The surface this nanobody covers on its target, a putative quinol monooxygenase from Ilumatobacter, is built from helices, several strands and a loop. Aromatic and aliphatic side chains mingle there with glycines, acids and arginines.

Target sequence: MSKVSVIAKITANEGQRSDMIAAMGTMMEHVEANEPDTLKYILMEDGQDDDVVWMYEEYTDDEAFQAHGTSDTMKELGAALRPYAAGRPQVIVCNPVRGKGL

Starting nanobody: EVQLQESGGGLVQAGGSLRLSCAASGSTSSILAVGWYRQAPGKQREVVAVITRSGRATYVDSVKGRFTISRDNAKNTVYLQMNSLKPEDTAVYYCNVVLFDPFAEDEWGKGTLVTVSS

Predicted starting complex, target first:
Amino acid sequence: MSKVSVIAKITANEGQRSDMIAAMGTMMEHVEANEPDTLKYILMEDGQDDDVVWMYEEYTDDEAFQAHGTSDTMKELGAALRPYAAGRPQVIVCNPVRGKGL
Amino acid sequence: EVQLQESGGGLVQAGGSLRLSCAASGSTSSILAVGWYRQAPGKQREVVAVITRSGRATYVDSVKGRFTISRDNAKNTVYLQMNSLKPEDTAVYYCNVVLFDPFAEDEWGKGTLVTVSS
Repeated sequence: MSKVSVIAKITANEGQRSDMIAAMGTMMEHVEANEPDTLKYILMEDGQDDDVVWMYEEYTDDEAFQAHGTSDTMKELGAALRPYAAGRPQVIVCNPVRGKGL
Repeated sequence: EVQLQESGGGLVQAGGSLRLSCAASGSTSSILAVGWYRQAPGKQREVVAVITRSGRATYVDSVKGRFTISRDNAKNTVYLQMNSLKPEDTAVYYCNVVLFDPFAEDEWGKGTLVTVSS
């Protein structure tokens, strides 16, 4: 079973990072309650760029990754974020090899 | 943004073969799956085959055993090998991607025409 890791960069409109973070709340709660195979779903502020948010995500396998990425909740997230986002997320998808916390 | 280019269509006799190509360019790191779809005149577009990131392939029943979807990750290209073609396979064939992107919207290219003569 090959885990899937995601690193995503999402840029907010100037001055709207906190609004964008708040708009993520519904998905954060959804994942916590409904996605046991989403092993990590971590929302982070960039330490230098006040407009940038990062996501670190980890999924049990490709099936879990596909389920999250194609869910109705993902589409709802898009609608919620669109007023605050300056562009599409930059997404890097990896397979973890080894490390603490795996 | 992901850009897709279909190619490989043409006129072929029943029983013949064609190989379609779907070349992806741009920001391809967010692709979850790639699918081939087709639309015959006067009919709705239907899924033909889908291949996931893990390489799992699925097919509509009417093409099982005759069509094979595959991918070359190094070239960001997905292929549809179509064997034992029938006149019923005549359609415009499209590729499209499923993106890991909450802002993704359906975007269809011009497709590639496959005509199978009896």

Every structure and outcome here comes from computation, and no affinity has been measured. Residues are numbered sequentially along each chain, not by an antibody scheme. Substitutions are always in the binder, and each trial is compared with the parent sequence, the best design up to that point.

The first trial makes S29H, L99G and F100Y. In CDR1, Ser29 hydrogen-bonds to the backbone of target Val91. In CDR3, Leu99 grazes target Arg88, while Phe100 rests against target Val6, Glu57, Phe65, His68, Gly69 and Met74. Predicted affinity decreases. The variant cannot be placed reliably, so its contacts are unknown. Glycine may loosen CDR3, but any of the substitutions could be responsible.

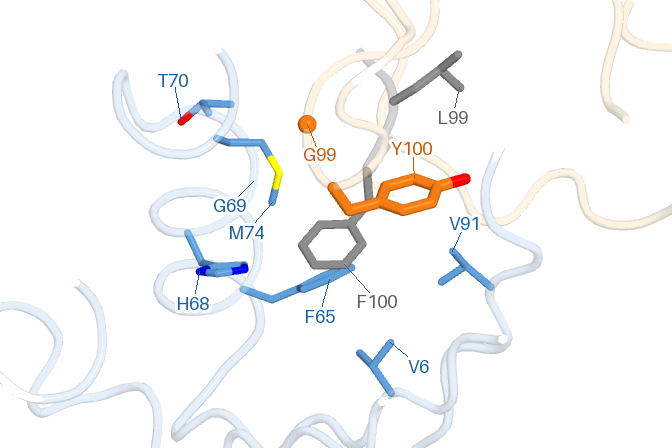
F100Y and L99G are shown with target Phe65, His68 and Met74, with old side chains in gray, new ones in orange and target residues in blue. Here and below, any dashes link polar atoms that lie close in one sampled model; only those that persist from model to model count as bonds in the text.

Next come L99F and F103Y. Leu99 is peripheral, whereas Phe103 lies across target Gly78, Leu81, Arg82, Ala85, Gly87, Arg88 and Pro89. The pair is computed to be strongly unfavorable, and no dependable complex emerges. A hydroxyl may be costly to bury at position 103, and a ring at 99 may disturb the loop.

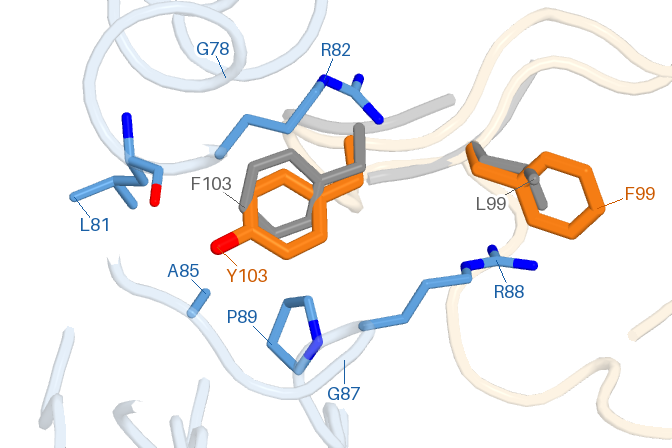
F103Y and L99F appear with target Leu81, Arg82 and Arg88.

The third trial combines A33H, S54H and P102E. Ala33 brushes target Gln66, Ser54 in CDR2 meets target Asp62, and Pro102 sits against target Met74 and Pro89. Predicted binding is reduced. The binding geometry is uncertain, but glutamate plausibly fits poorly, bringing charge to nonpolar neighbors while giving up proline's rigidity.

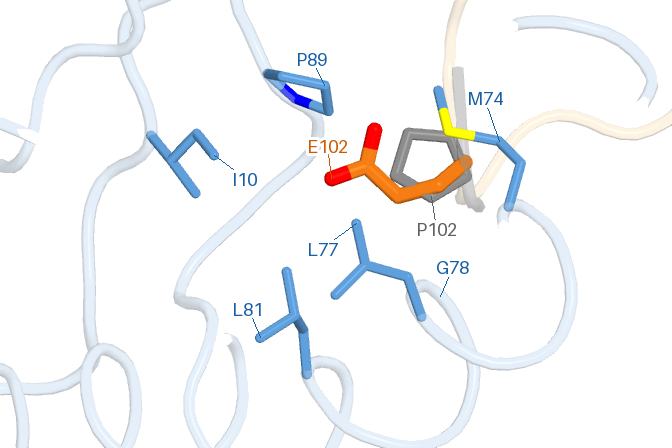
P102E is drawn among target Met74, Leu81 and Pro89.

F100R, D101Y and P102A rewrite consecutive CDR3 residues. Phe100 and Pro102 both touch target Met74, and Asp101 forms a salt bridge with target Arg88. Predicted affinity decreases sharply, with no credible placement of the nanobody. Losing an aromatic contact, a charge pair and a backbone constraint together probably leaves the loop little to hold on with.

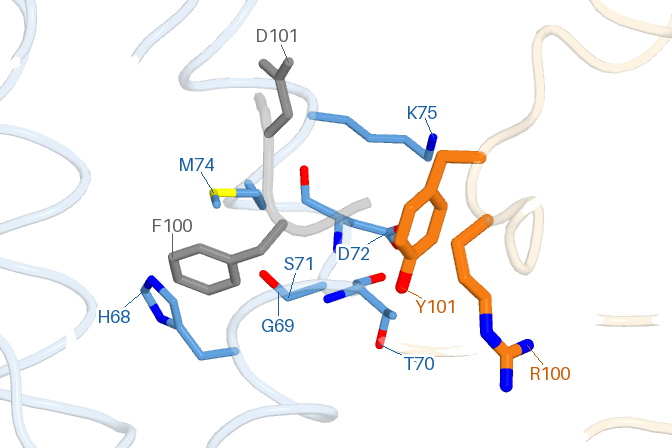
F100R and D101Y are overlaid on the parent's pose, near target His68, Gly69 and Met74.

The fifth trial introduces R53P, L99Y and P102I. Arg53 leans on target Phe65 and Val93, Leu99 skims target Arg88, and Pro102 contacts target Met74 and Pro89. The set is predicted to weaken binding greatly. No trustworthy structure results, though adding a proline to CDR2 and taking one from CDR3 could reshape both loops.

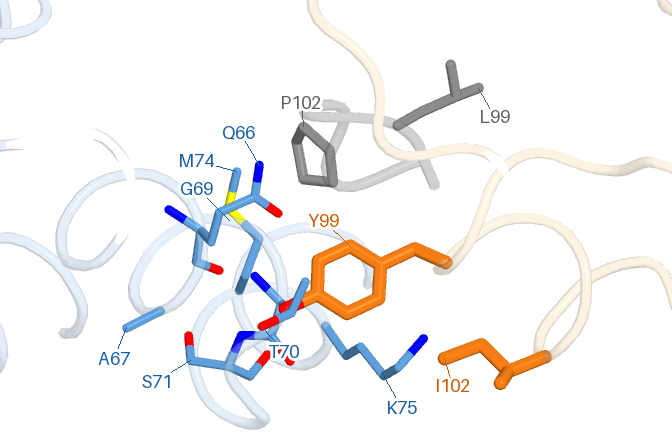
L99Y and P102I are superimposed on the parent's pose, with target Gly69, Thr70 and Met74.

S54A, L99N and F103I alter the serine beside target Asp62, the leucine near target Arg88 and the ring that reaches from target Gly78 to Pro89. Predicted binding is much reduced, and the orientation is left unresolved. A branched isoleucine may fail to cover the surface that a flat ring spans, although its effect is not isolated.

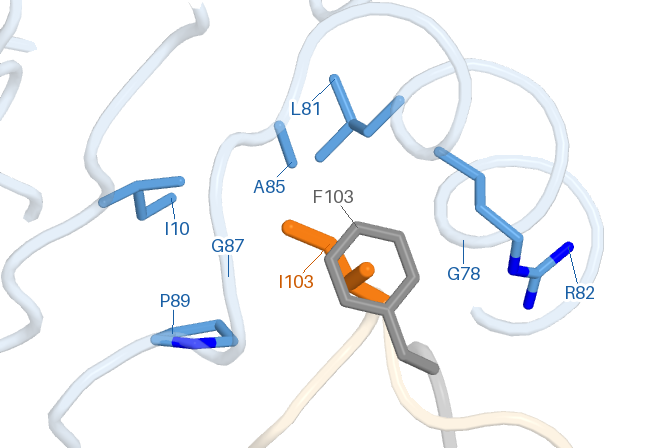
F103I is seen against target Gly78, Leu81 and Pro89.

The seventh trial installs valines through S29V, L32V and F100V. Ser29 bonds to target Val91, and Phe100 adjoins target His68. Leu32 covers target Phe65, Gln66 and Gly69, with a backbone hydrogen bond to that glutamine. The result is computed to be highly unfavorable. New contacts cannot be assigned, but valine may be too short to replace either leucine or phenylalanine.

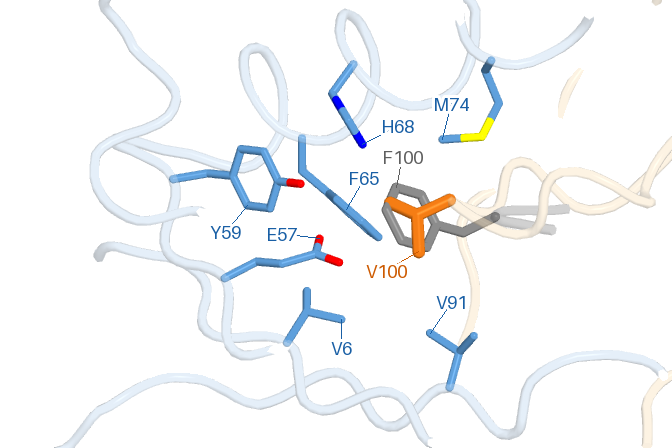
F100V is shown with target Val6, Phe65 and His68.

Still working from the starting design, the eighth trial makes S30T, S54G and F100Y. Ser30 only just reaches target Val91, Ser54 touches target Asp62, and Phe100 has the polar target residues Glu57 and His68 among its neighbors. Predicted affinity increases, and this variant becomes the parent sequence.

Tyr100 keeps the ring's contacts and adds hydrogen bonds to target Glu57 and His68, while Thr30 settles against target Val91. Gly54 largely leaves target Asp62, which binder Arg53 now contacts. Binder Leu32 gains target Thr70, though the hydrogen bonds from Ser29 and Leu32 disappear. Satisfying polar groups beside the ring is a likely benefit, but the credit cannot be divided. F100Y also appears in the first trial, a reminder that a losing combination does not rule out each of its members.

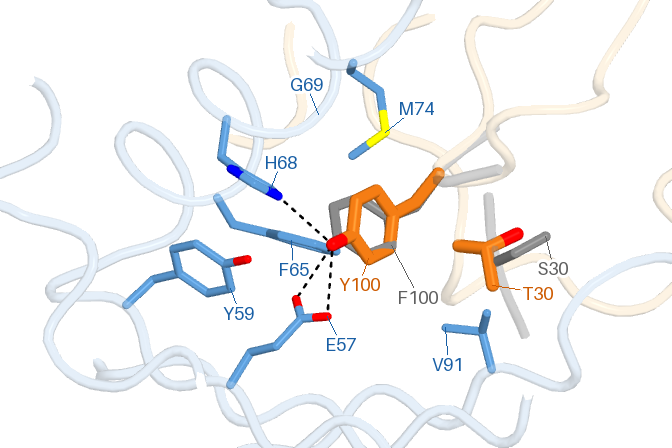
F100Y and S30T are drawn with target Glu57, His68 and Val91.

S29A, R53K and R56D follow. In this parent, Ser29 grazes target Val93, Arg53 touches target Phe65 and forms a salt bridge with target Asp62, and Arg56 pairs with target Glu63. Predicted affinity decreases steeply. Ala29 remains marginal, Lys53 contacts target Asp62 and Gln66 without a salt bridge, and Asp56 has no lasting partner. New contacts from binder Tyr100 to target Val91 and from binder Glu105 to target Arg82 do not compensate. This acidic stretch of helix seems to prefer arginines opposite it.

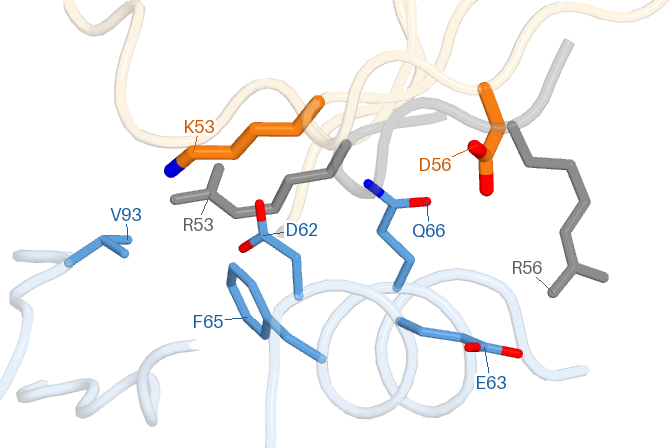
R53K and R56D appear beside target Asp62, Glu63 and Gln66.

The tenth trial makes A33I, A57I and D106G, all at residues with no consistent target contact. Predicted binding is improved, and all three are carried forward. Ile33 now reaches target Thr70, so its larger side chain may extend the interface. Ile57 and Gly106 stay out of contact, leaving any contribution from them unexplained.

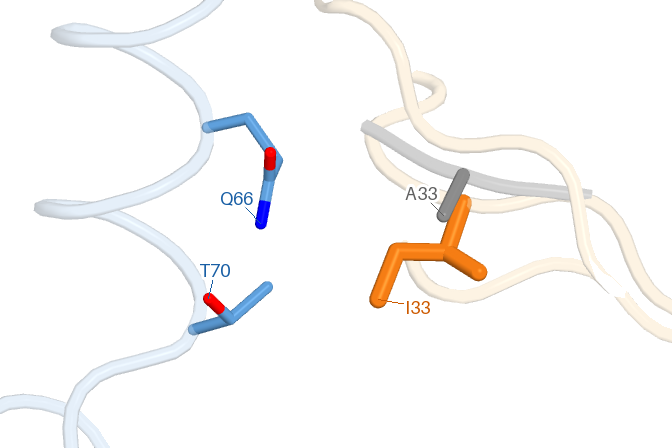
A33I is shown near target Gln66 and Thr70.

L99I and A104S then change a leucine that now makes no persistent contact and an alanine that brushes target Arg88. The pair is computed to be favorable and joins the parent sequence. Ile99 still has no partner, and Ser104 still only skims that arginine. The contacts do not explain the gain, which might reflect the conformation of CDR3.

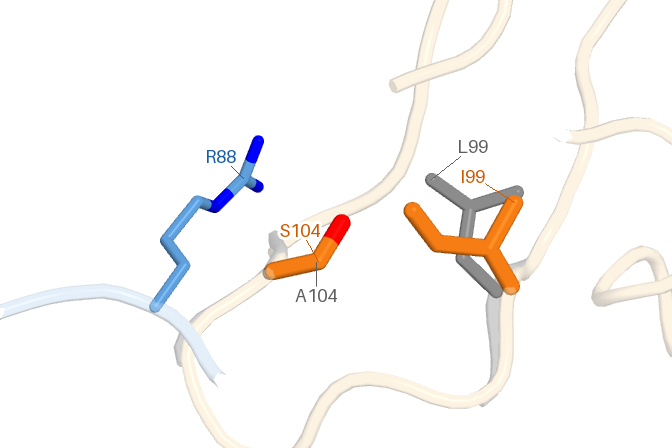
A104S and L99I are pictured with target Arg88.

The twelfth trial applies S29I, T30I and Y100V. Ser29 now rests on target Val93, Thr30 on target Val91, and Tyr100 bonds to target Glu57 and His68. Predicted binding is severely reduced, with no reliable arrangement of the chains. Valine offers neither the ring nor the hydroxyl, and its presence at 100 in another large loss suggests that this site needs an aromatic residue.

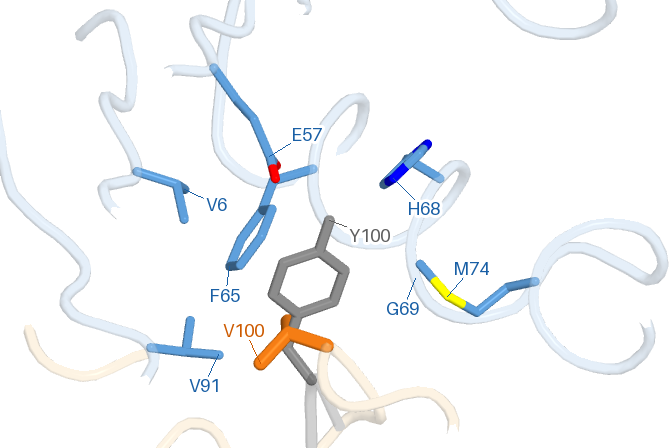
Y100V is drawn among target Glu57, Phe65 and His68.

S29D, I33L and F103Y replace the serine on target Val93, the isoleucine on target Thr70 and the ring over target Leu81 and Ala85. Together they are predicted to weaken binding. Asp29 gains a hydrogen bond to the backbone of target Val93, but Leu33 scarcely reaches the target, Tyr103 trades target Ala85 for Gly87, and binder Glu107 loses its salt bridge to target Arg88. Tyrosine can thus be accommodated in the model, but the scattered losses appear to outweigh the new bond.

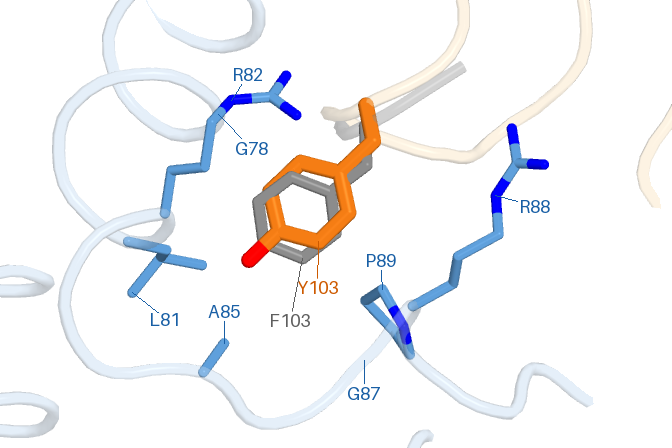
F103Y is seen with target Leu81, Ala85 and Gly87.

The fourteenth trial makes S29A, L32N and F103V. Ser29 touches target Val93, Leu32 spans target Phe65, Gln66, Gly69 and Thr70, and Phe103 covers the patch around target Leu81. Predicted affinity decreases markedly, and no convincing complex forms. A polar residue at 32 and a small one at 103 probably erode separate areas of nonpolar packing.

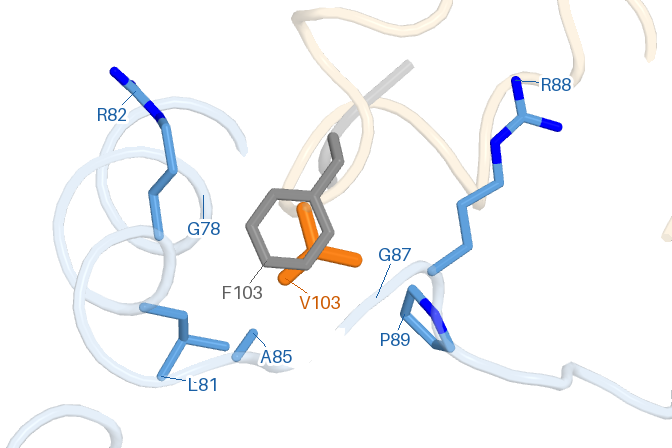
F103V appears against target Gly78, Leu81 and Pro89.

I33V, G54S and E105D come next. Ile33 contacts target Thr70, Gly54 lightly touches target Asp62, Glu63 and Gln66, and Glu105 has no regular partner. The combination is predicted to strengthen binding and becomes the parent sequence. The restored Ser54 lies against both target acids and hydrogen-bonds to target Gln66 through its backbone and side chain. Val33 only grazes target Thr70, Asp105 stays free, and binder Thr52 loses its packing against target Gln66. Serine's bonds are a plausible source of the gain, so the earlier S54G may simply have traveled with helpful companions.

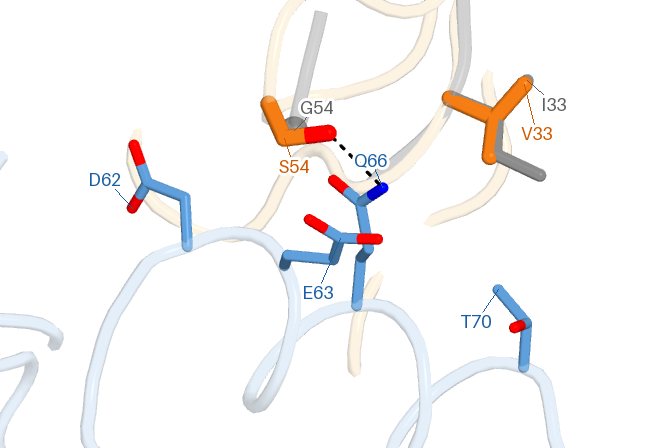
G54S and I33V are shown with target Asp62, Glu63, Gln66 and Thr70.

The sixteenth trial pairs R53K with Y100K. Arg53 holds its salt bridge to target Asp62 and touches target Phe65 and Gln66, while Tyr100 now hydrogen-bonds to target Tyr59 as well as Glu57 and His68. The change is computed to be very unfavorable, leaving the binding mode undefined. Lysine could in principle pair with either acid, but it probably cannot reproduce the flat shape and bonding geometry of arginine or tyrosine.

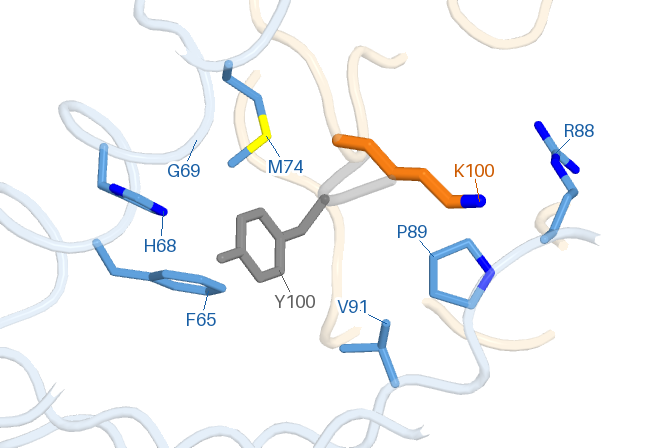
Y100K is laid onto the parent's pose, beside target Phe65, His68 and Met74.

T30F, L32R and P102G alter the threonine on target Val91, the leucine along the target helix at Phe65 and the proline against target Met74 and Pro89. Predicted binding is greatly reduced, and the model settles on no firm position. Crowding at 30, buried charge at 32 and flexibility at 102 could each contribute.

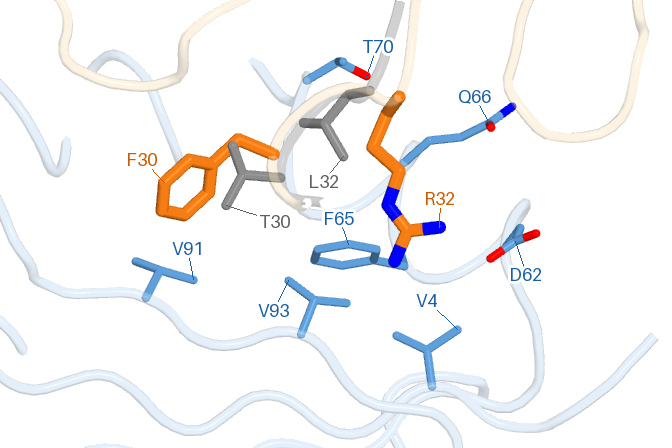
L32R and T30F are overlaid on the parent's pose, with target Phe65, Gln66 and Val91.

The best design overall comes from the fifteenth trial. It carries S30T, A33V, A57I, L99I, F100Y, A104S, E105D and D106G, with position 54 back to serine. Its predicted binding is far better than that of the starting nanobody, and its interface is modelled with confidence.

Final nanobody: EVQLQESGGGLVQAGGSLRLSCAASGSTSTILVVGWYRQAPGKQREVVAVITRSGRITYVDSVKGRFTISRDNAKNTVYLQMNSLKPEDTAVYYCNVVIYDPFSDGEWGKGTLVTVSS

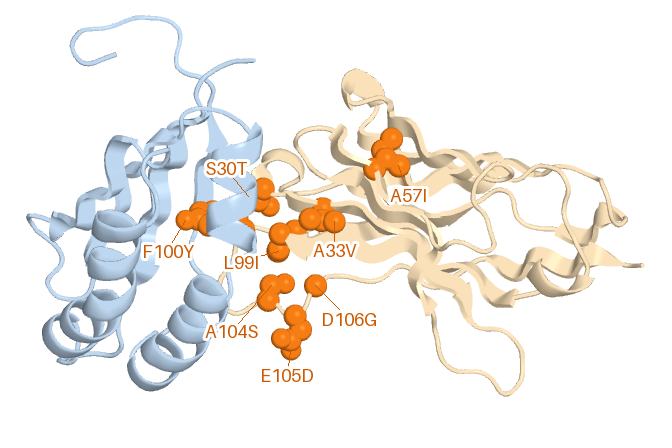
The whole final complex shows the target in pale blue and the binder in pale orange, with side chains that differ from the start as orange spheres.

Against this target, the predictions favor an interface centered on binder positions 100 to 103. Tyrosine suits 100, with its ring against target Phe65 and Met74 and its hydroxyl near target Glu57, Tyr59 and His68. Proline at 102 and phenylalanine at 103 cover the surface around target Pro89, while acids at 101 and 107 pair with target Arg88. In CDR1, the predictions favor threonine at 30 against target Val91 and leucine at 32 along the helix. In CDR2, they favor arginine at 53 opposite target Asp62, with small hydroxyl-bearing residues at 52 and 54 bonding to target Gln66.

Because every trial changes several residues, what to avoid is inferred from combinations. The predictions disfavor designs that remove either CDR3 ring, add a hydroxyl at 103, replace Pro102, make Leu32 shorter or polar, or give up the CDR2 arginines facing the target's acidic helix.